Student: The target is Terminal repeat-encoded protein: MSQFFTYTVYHTETAKVVAKNLFDASLVHLINKMIEKDIVKDINLEYYMNTRGVVIDMSRLLDDIESQGVFLFKRKLHG

The starting binder is a nanobody: QVQLVESGGGLVQPGRSLRLSCAASGYTISNEPMAWYRQAPGKQRELVASILPDNLEKYADSVKGRFTISRDNGKNTVYLQMNSLKPEDTAVYYCNVIEDDYWGQGTQVTVSS

Structure prediction before any mutation:
Amino acid sequence: MSQFFTYTVYHTETAKVVAKNLFDASLVHLINKMIEKDIVKDINLEYYMNTRGVVIDMSRLLDDIESQGVFLFKRKLHG
Amino acid sequence: QVQLVESGGGLVQPGRSLRLSCAASGYTISNEPMAWYRQAPGKQRELVASILPDNLEKYADSVKGRFTISRDNGKNTVYLQMNSLKPEDTAVYYCNVIEDDYWGQGTQVTVSS
């Protein structure tokens, strides 16, 4: 495997890095924690998942979260 | 090795303008989140301006409308245009690579009559 993606999460107001170099599963876990703490609003993760609980529409999930104006996500290609 | 070199600071009268530059070497800044911070004597370093992914610009309330962050990818340089300077803007200004936490040595800005 020569190529892979990671994500870095920024808080827009403070310009702080919330988390760096996350793989898909770690990113979904972080987003779920943000939803549980009411930091990310009006997002139901099941809407973006297949029947096995895997997020298959990451691009749309991240766009919907970014539209709230609090977080940004940067996807990096490695390899 | 990564180097950030700030320049363009100086002593100016209130109401005047300065343009700070941050030239990067050993690191390509295109599409990288970058920030300007400042630190006055005896105070904590504070965020002044940032340029985030997708070129989203954010500013501290105290400088909003007066300062503009920008970059020139061809020169691998980030700028801070500082208009309508006030004595409260007196500080050492630092350029920062947000994601990898690289810092420059700073450039002094002094606004005084």

Which site are we looking at?

Tutor: Mostly a strand surface, made of target residues T8, Y10, H11, A15, V17, K20, L72, K74 and R75, with T12, E13, T14 and G69 in loops and E66 in a helix. Numbering runs sequentially along each chain and follows no antibody scheme. All structures and effects on binding here are a prediction model's guesses, presumably reasonable but not measured.

Student: What does E99→K do in the binder's CDR3?

Tutor: It makes a poorer predicted binder, so the starting design remains the incumbent, our best so far. The charge flips from negative to positive, but neither design is placed reliably enough for contacts to explain the result.

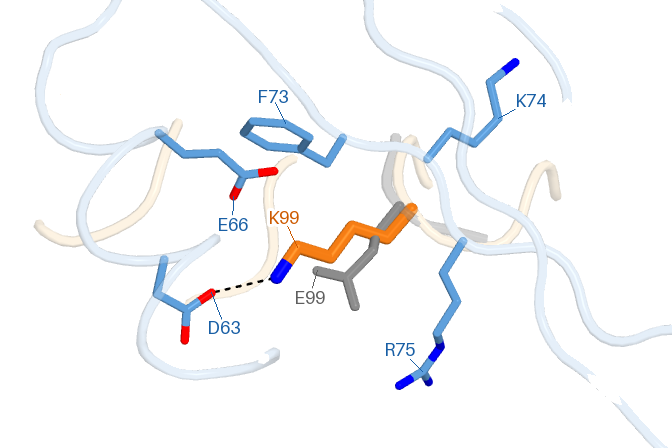
E99→K near target D63, E66, F73, K74 and R75, with the old binder laid onto the new pose, the old side chain gray, the new one orange and target residues blue. The close-ups each come from a single predicted structure, whose polar contacts are dashed; the text counts only contacts that most of the models share.

Student: What about P53→F in CDR2?

Tutor: That design is less likely to bind, by the model, and is dropped. A large aromatic side chain replaces a rigid proline, but with both placements uncertain, the cause is unclear.

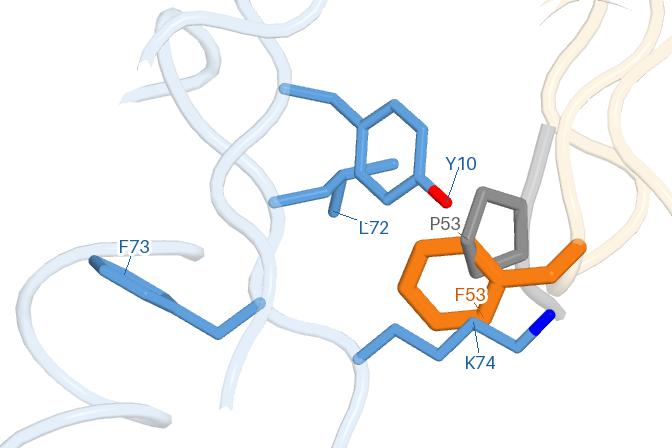
P53→F with target Y10, L72, F73 and K74.

Student: And P33→A in CDR1?

Tutor: This is a better predicted binder and becomes the incumbent. The nanobody now takes up a credible position, with its A33 against target Y10. The small methyl group may fit that ring better, or removing proline may let the loop adjust.

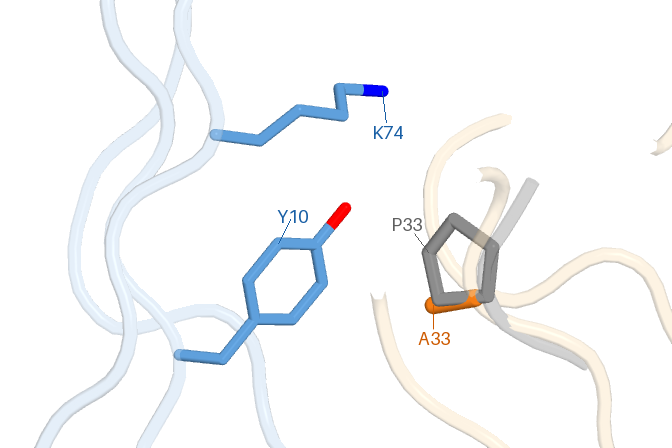
P33→A with target Y10 and K74.

Student: Keeping A33, how does E99→V fare?

Tutor: It is expected to reduce affinity greatly. In the incumbent, binder E99 hydrogen-bonds to target T8 and Y10, forms a salt bridge with K74, rests against T8 and K20, and has a backbone hydrogen bond to K20. Valine's side chain can make none of the polar links, which may be why this design has no dependable placement.

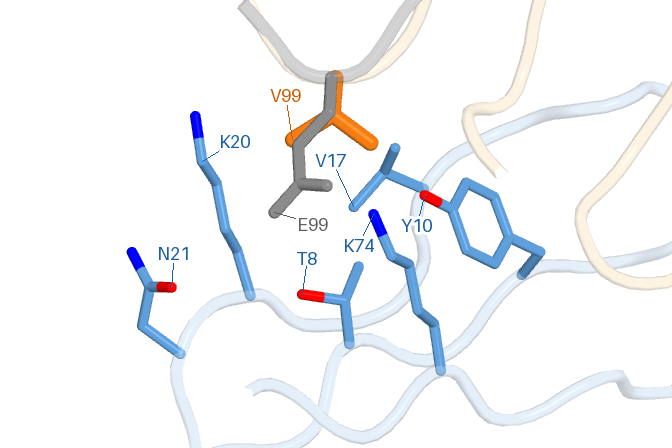
E99→V with target T8, Y10, K20 and K74.

Student: What happens with K58→Q in CDR2?

Tutor: The substitution is predicted to destabilize the complex, so K58 stays. That binder lysine lies against target T12 and pairs with the acidic E13. Glutamine is polar but neutral, and the docking becomes uncertain, suggesting that the charge matters.

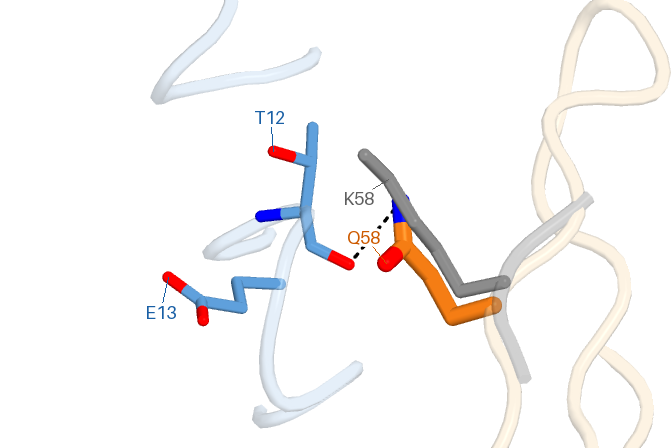
K58→Q with target T12 and E13.

Student: And I98→P in CDR3?

Tutor: By the model, this design is far more likely to bind, and the incumbent now carries P33→A/I98→P. The contacts don't explain it, since isoleucine and proline both just graze target A15 and V17. Proline restricts the backbone and might hold CDR3, including the neighboring E99, in a useful shape.

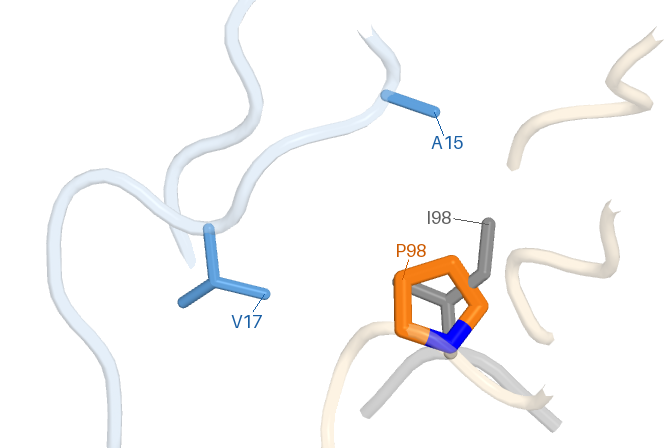
I98→P with target A15 and V17.

Student: What does E99→K do on this background?

Tutor: It gives a poorer predicted binder than the incumbent. Lysine touches target T8 and K20 and keeps the backbone hydrogen bond to K20, but the hydrogen bonds to T8 and Y10 and the salt bridge with K74 disappear. A new backbone hydrogen bond between binder N31 and target K74 apparently cannot compensate.

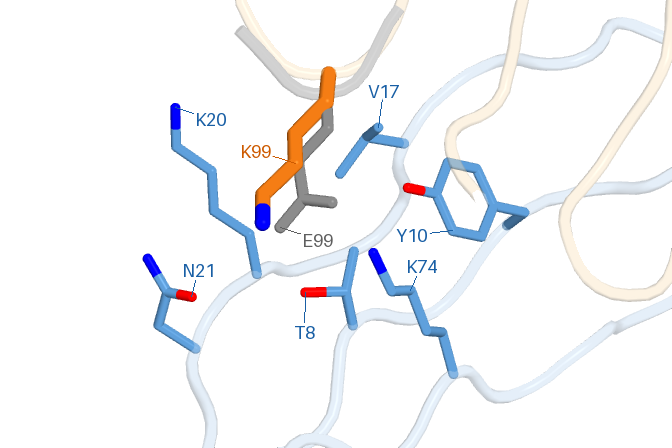
E99→K with target T8, Y10, K20 and K74.

Student: How about K58→L?

Tutor: A large drop in affinity is expected. Leucine offers a hydrocarbon surface, as lysine does for target T12, but no charge for E13, and the binder's position becomes unreliable. Together with the glutamine result, this points to the salt bridge as the likely value of lysine.

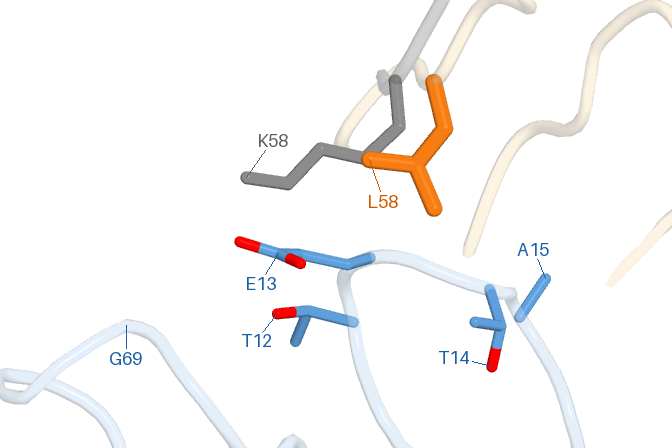
K58→L with target T12, E13 and G69.

Student: What comes of E32→R in CDR1?

Tutor: It is predicted to destabilize the complex severely, so E32 is kept. The binder's glutamate forms a salt bridge with target K74, whereas arginine brings positive charge close to K74 and K76. Repulsion is a plausible cause, and binder E99 also loses its hydrogen bond and packing with target T8.

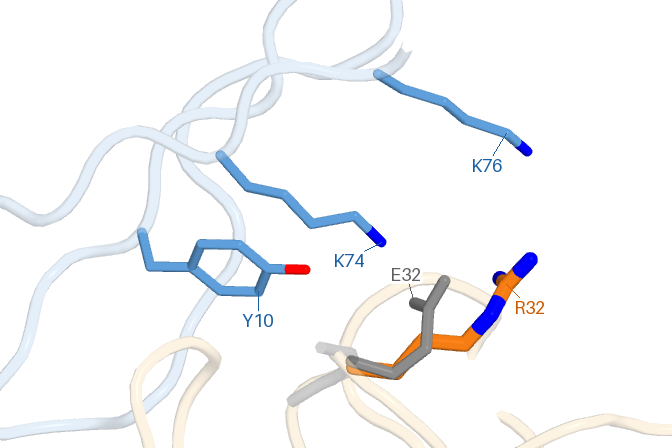
E32→R with target Y10, K74 and K76.

Student: And E99→W?

Tutor: That design is a far poorer predicted binder, with no trustworthy docking. A bulky, neutral indole probably cannot stand in for a carboxylate that links the hydroxyls of target T8 and Y10 with the charge of K74.

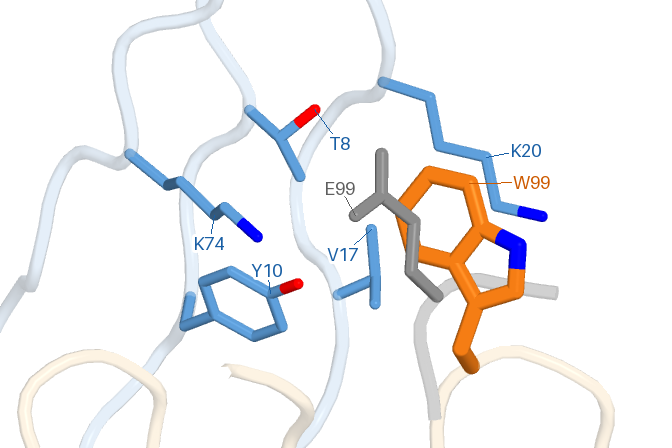
E99→W with target T8, Y10, K20 and K74.

Student: What does L52→Y do in CDR2?

Tutor: It is expected to enhance affinity, and it joins A33 and P98 in the incumbent. Leucine contacts target T12 and A15; tyrosine lies against Y10, T12 and L72 and hydrogen-bonds to the T12 backbone. A broad ring with a polar tip seems to suit this partly hydrophobic patch.

Other changes may contribute. Binder L47 gains contact with target A15, and binder K58 gains a hydrogen bond to the backbone of target G69. Meanwhile, binder P53 leaves target Y10, and binder D54 comes near the like-charged target E66.

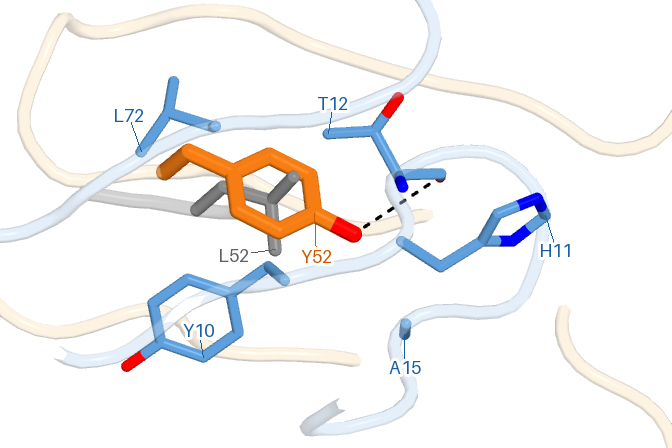
L52→Y with target Y10, T12, A15 and L72.

Student: Then what about D54→P, also in CDR2?

Tutor: Predicted affinity is about the same, and the incumbent stands. Proline removes the negative charge near target E66 but makes no lasting contact, giving up aspartate's touch on L72. Binder P53 and L56 lose contact with target K74 and L72, respectively, while binder K58 gains packing against target E13. The gains and losses may cancel.

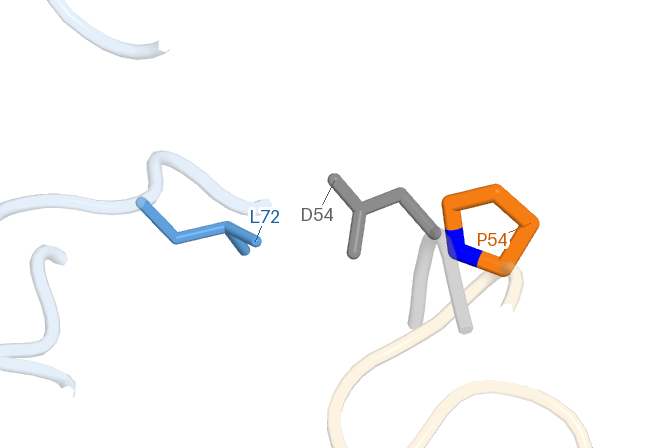
D54→P with target L72.

Student: With Y52 present, how does E99→K fare?

Tutor: The design is far less likely to bind, by the model. Lysine retains contact with target K20 but again forfeits the links to T8, Y10 and K74. Binder K58 also loses its hydrogen bond to target G69. Binder D54 no longer sits close to target E66, but any relief seems too small to offset these losses.

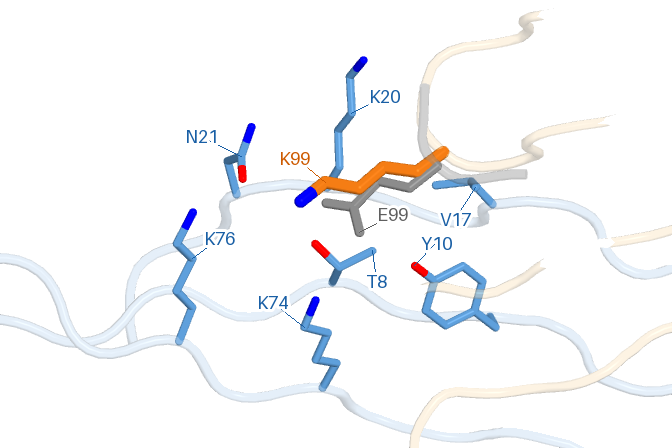
E99→K with target T8, Y10, K20, K74 and K76.

Student: And Y52→K?

Tutor: It makes a much poorer predicted binder, whose placement is uncertain. A flexible, charged lysine presumably cannot reproduce the way tyrosine's ring covers target Y10, T12 and L72. Y52 stays.

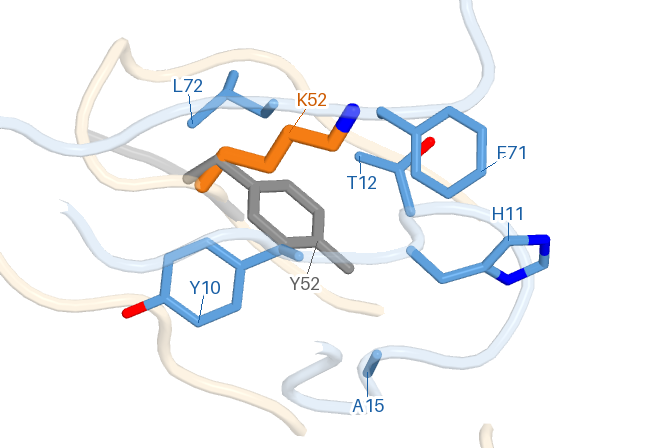
Y52→K, with the variant laid onto the earlier design's pose, beside target Y10, T12, A15 and L72.

Student: What happens with E99→L?

Tutor: Affinity is expected to fall sharply. Leucine settles against target V17 and K20 but makes none of glutamate's polar links, and binder D100 loses its salt bridge with target K20. Binder N31 gains a backbone hydrogen bond to target K74, and binder K58 gains packing with target E13, yet these seem a poor exchange for the polar network.

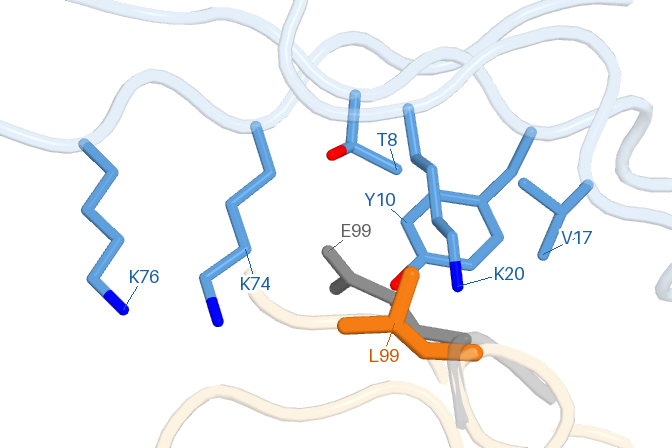
E99→L with target T8, Y10, V17, K20 and K74.

Student: How about A35→W in CDR1?

Tutor: This is predicted to destabilize the complex greatly. Alanine only brushes target A15, while tryptophan presses against A15 and K16, and the binder shifts. Binder L47 loses target T14 and A15, and binder Y52 loses its hydrogen bond to the target T12 backbone. There seems to be too little room for so large a ring.

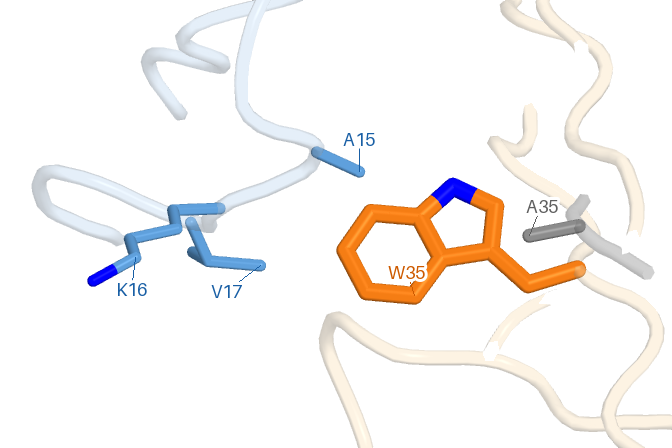
A35→W with target A15, K16 and V17.

Student: And S50→D in CDR2?

Tutor: By the model, that design is much less likely to bind. Serine makes only light contact with target T12 and A15, and with aspartate no reliable arrangement emerges. One possible reason is the cost of partly burying a charge beside residues that cannot balance it.

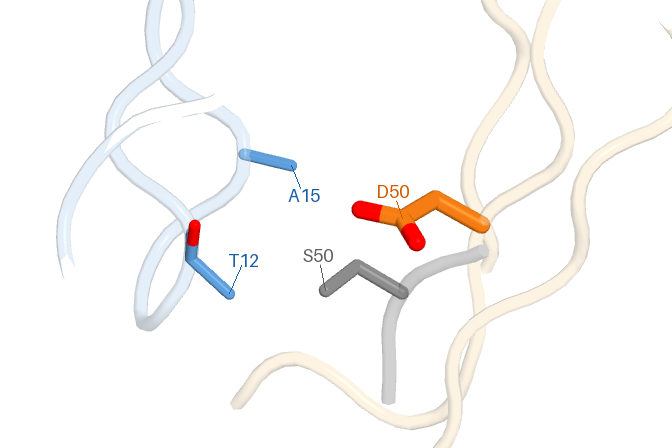
S50→D with target T12 and A15.

Student: What does P53→D do?

Tutor: It leaves predicted binding essentially unchanged, so the incumbent keeps P53. Proline's packing against target L72 and K74 fades to a glancing contact, while binder N31 and Y52 gain backbone hydrogen bonds to K74. Binder E32 loses its salt bridge with that lysine, binder L56 leaves target T12, and binder D54 is no longer near target E66. It looks like an even trade.

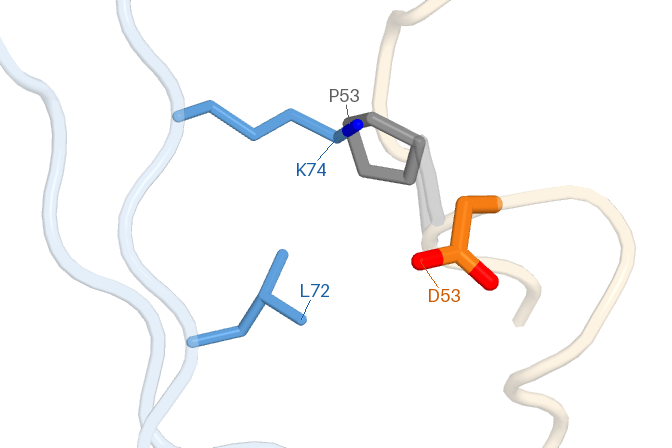
P53→D with target L72 and K74.

Student: Which design is best overall?

Tutor: The one carrying P33→A/L52→Y/I98→P. It is a far better predicted binder than the starting design, though confidence in its interface is only moderate.

Its sequence is: QVQLVESGGGLVQPGRSLRLSCAASGYTISNEAMAWYRQAPGKQRELVASIYPDNLEKYADSVKGRFTISRDNGKNTVYLQMNSLKPEDTAVYYCNVPEDDYWGQGTQVTVSS

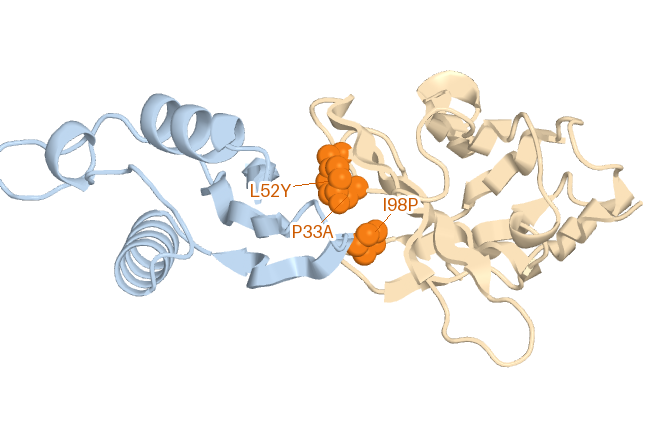
The whole final complex, with the target pale blue, the binder pale orange and the side chains from P33→A/L52→Y/I98→P as orange spheres.

Student: So what does this target want from a binder?

Tutor: The predictions favor matched charges around an aromatic contact. On the binder, that means glutamate at 99 to engage target T8, Y10 and K74, glutamate at 32 for target K74, and lysine at 58 for target E13. Tyrosine at 52 covers target Y10, T12 and L72 and adds a hydrogen bond. Binder D100 pairs with target K20, and framework L47 and CDR2 L56 add packing, although no substitution tests those positions.

The predictions also favor a small alanine at binder position 33, against target Y10, and proline at 98, perhaps for loop shape. Aspartate at 53 and proline at 54 are each tolerated without benefit.

They argue against hydrophobic or positive replacements at 99, arginine at 32, lysine at 52 and removing the charge at 58. They also disfavor bulk at 35 and an acid at 50, so a position with little target contact is not necessarily free to change.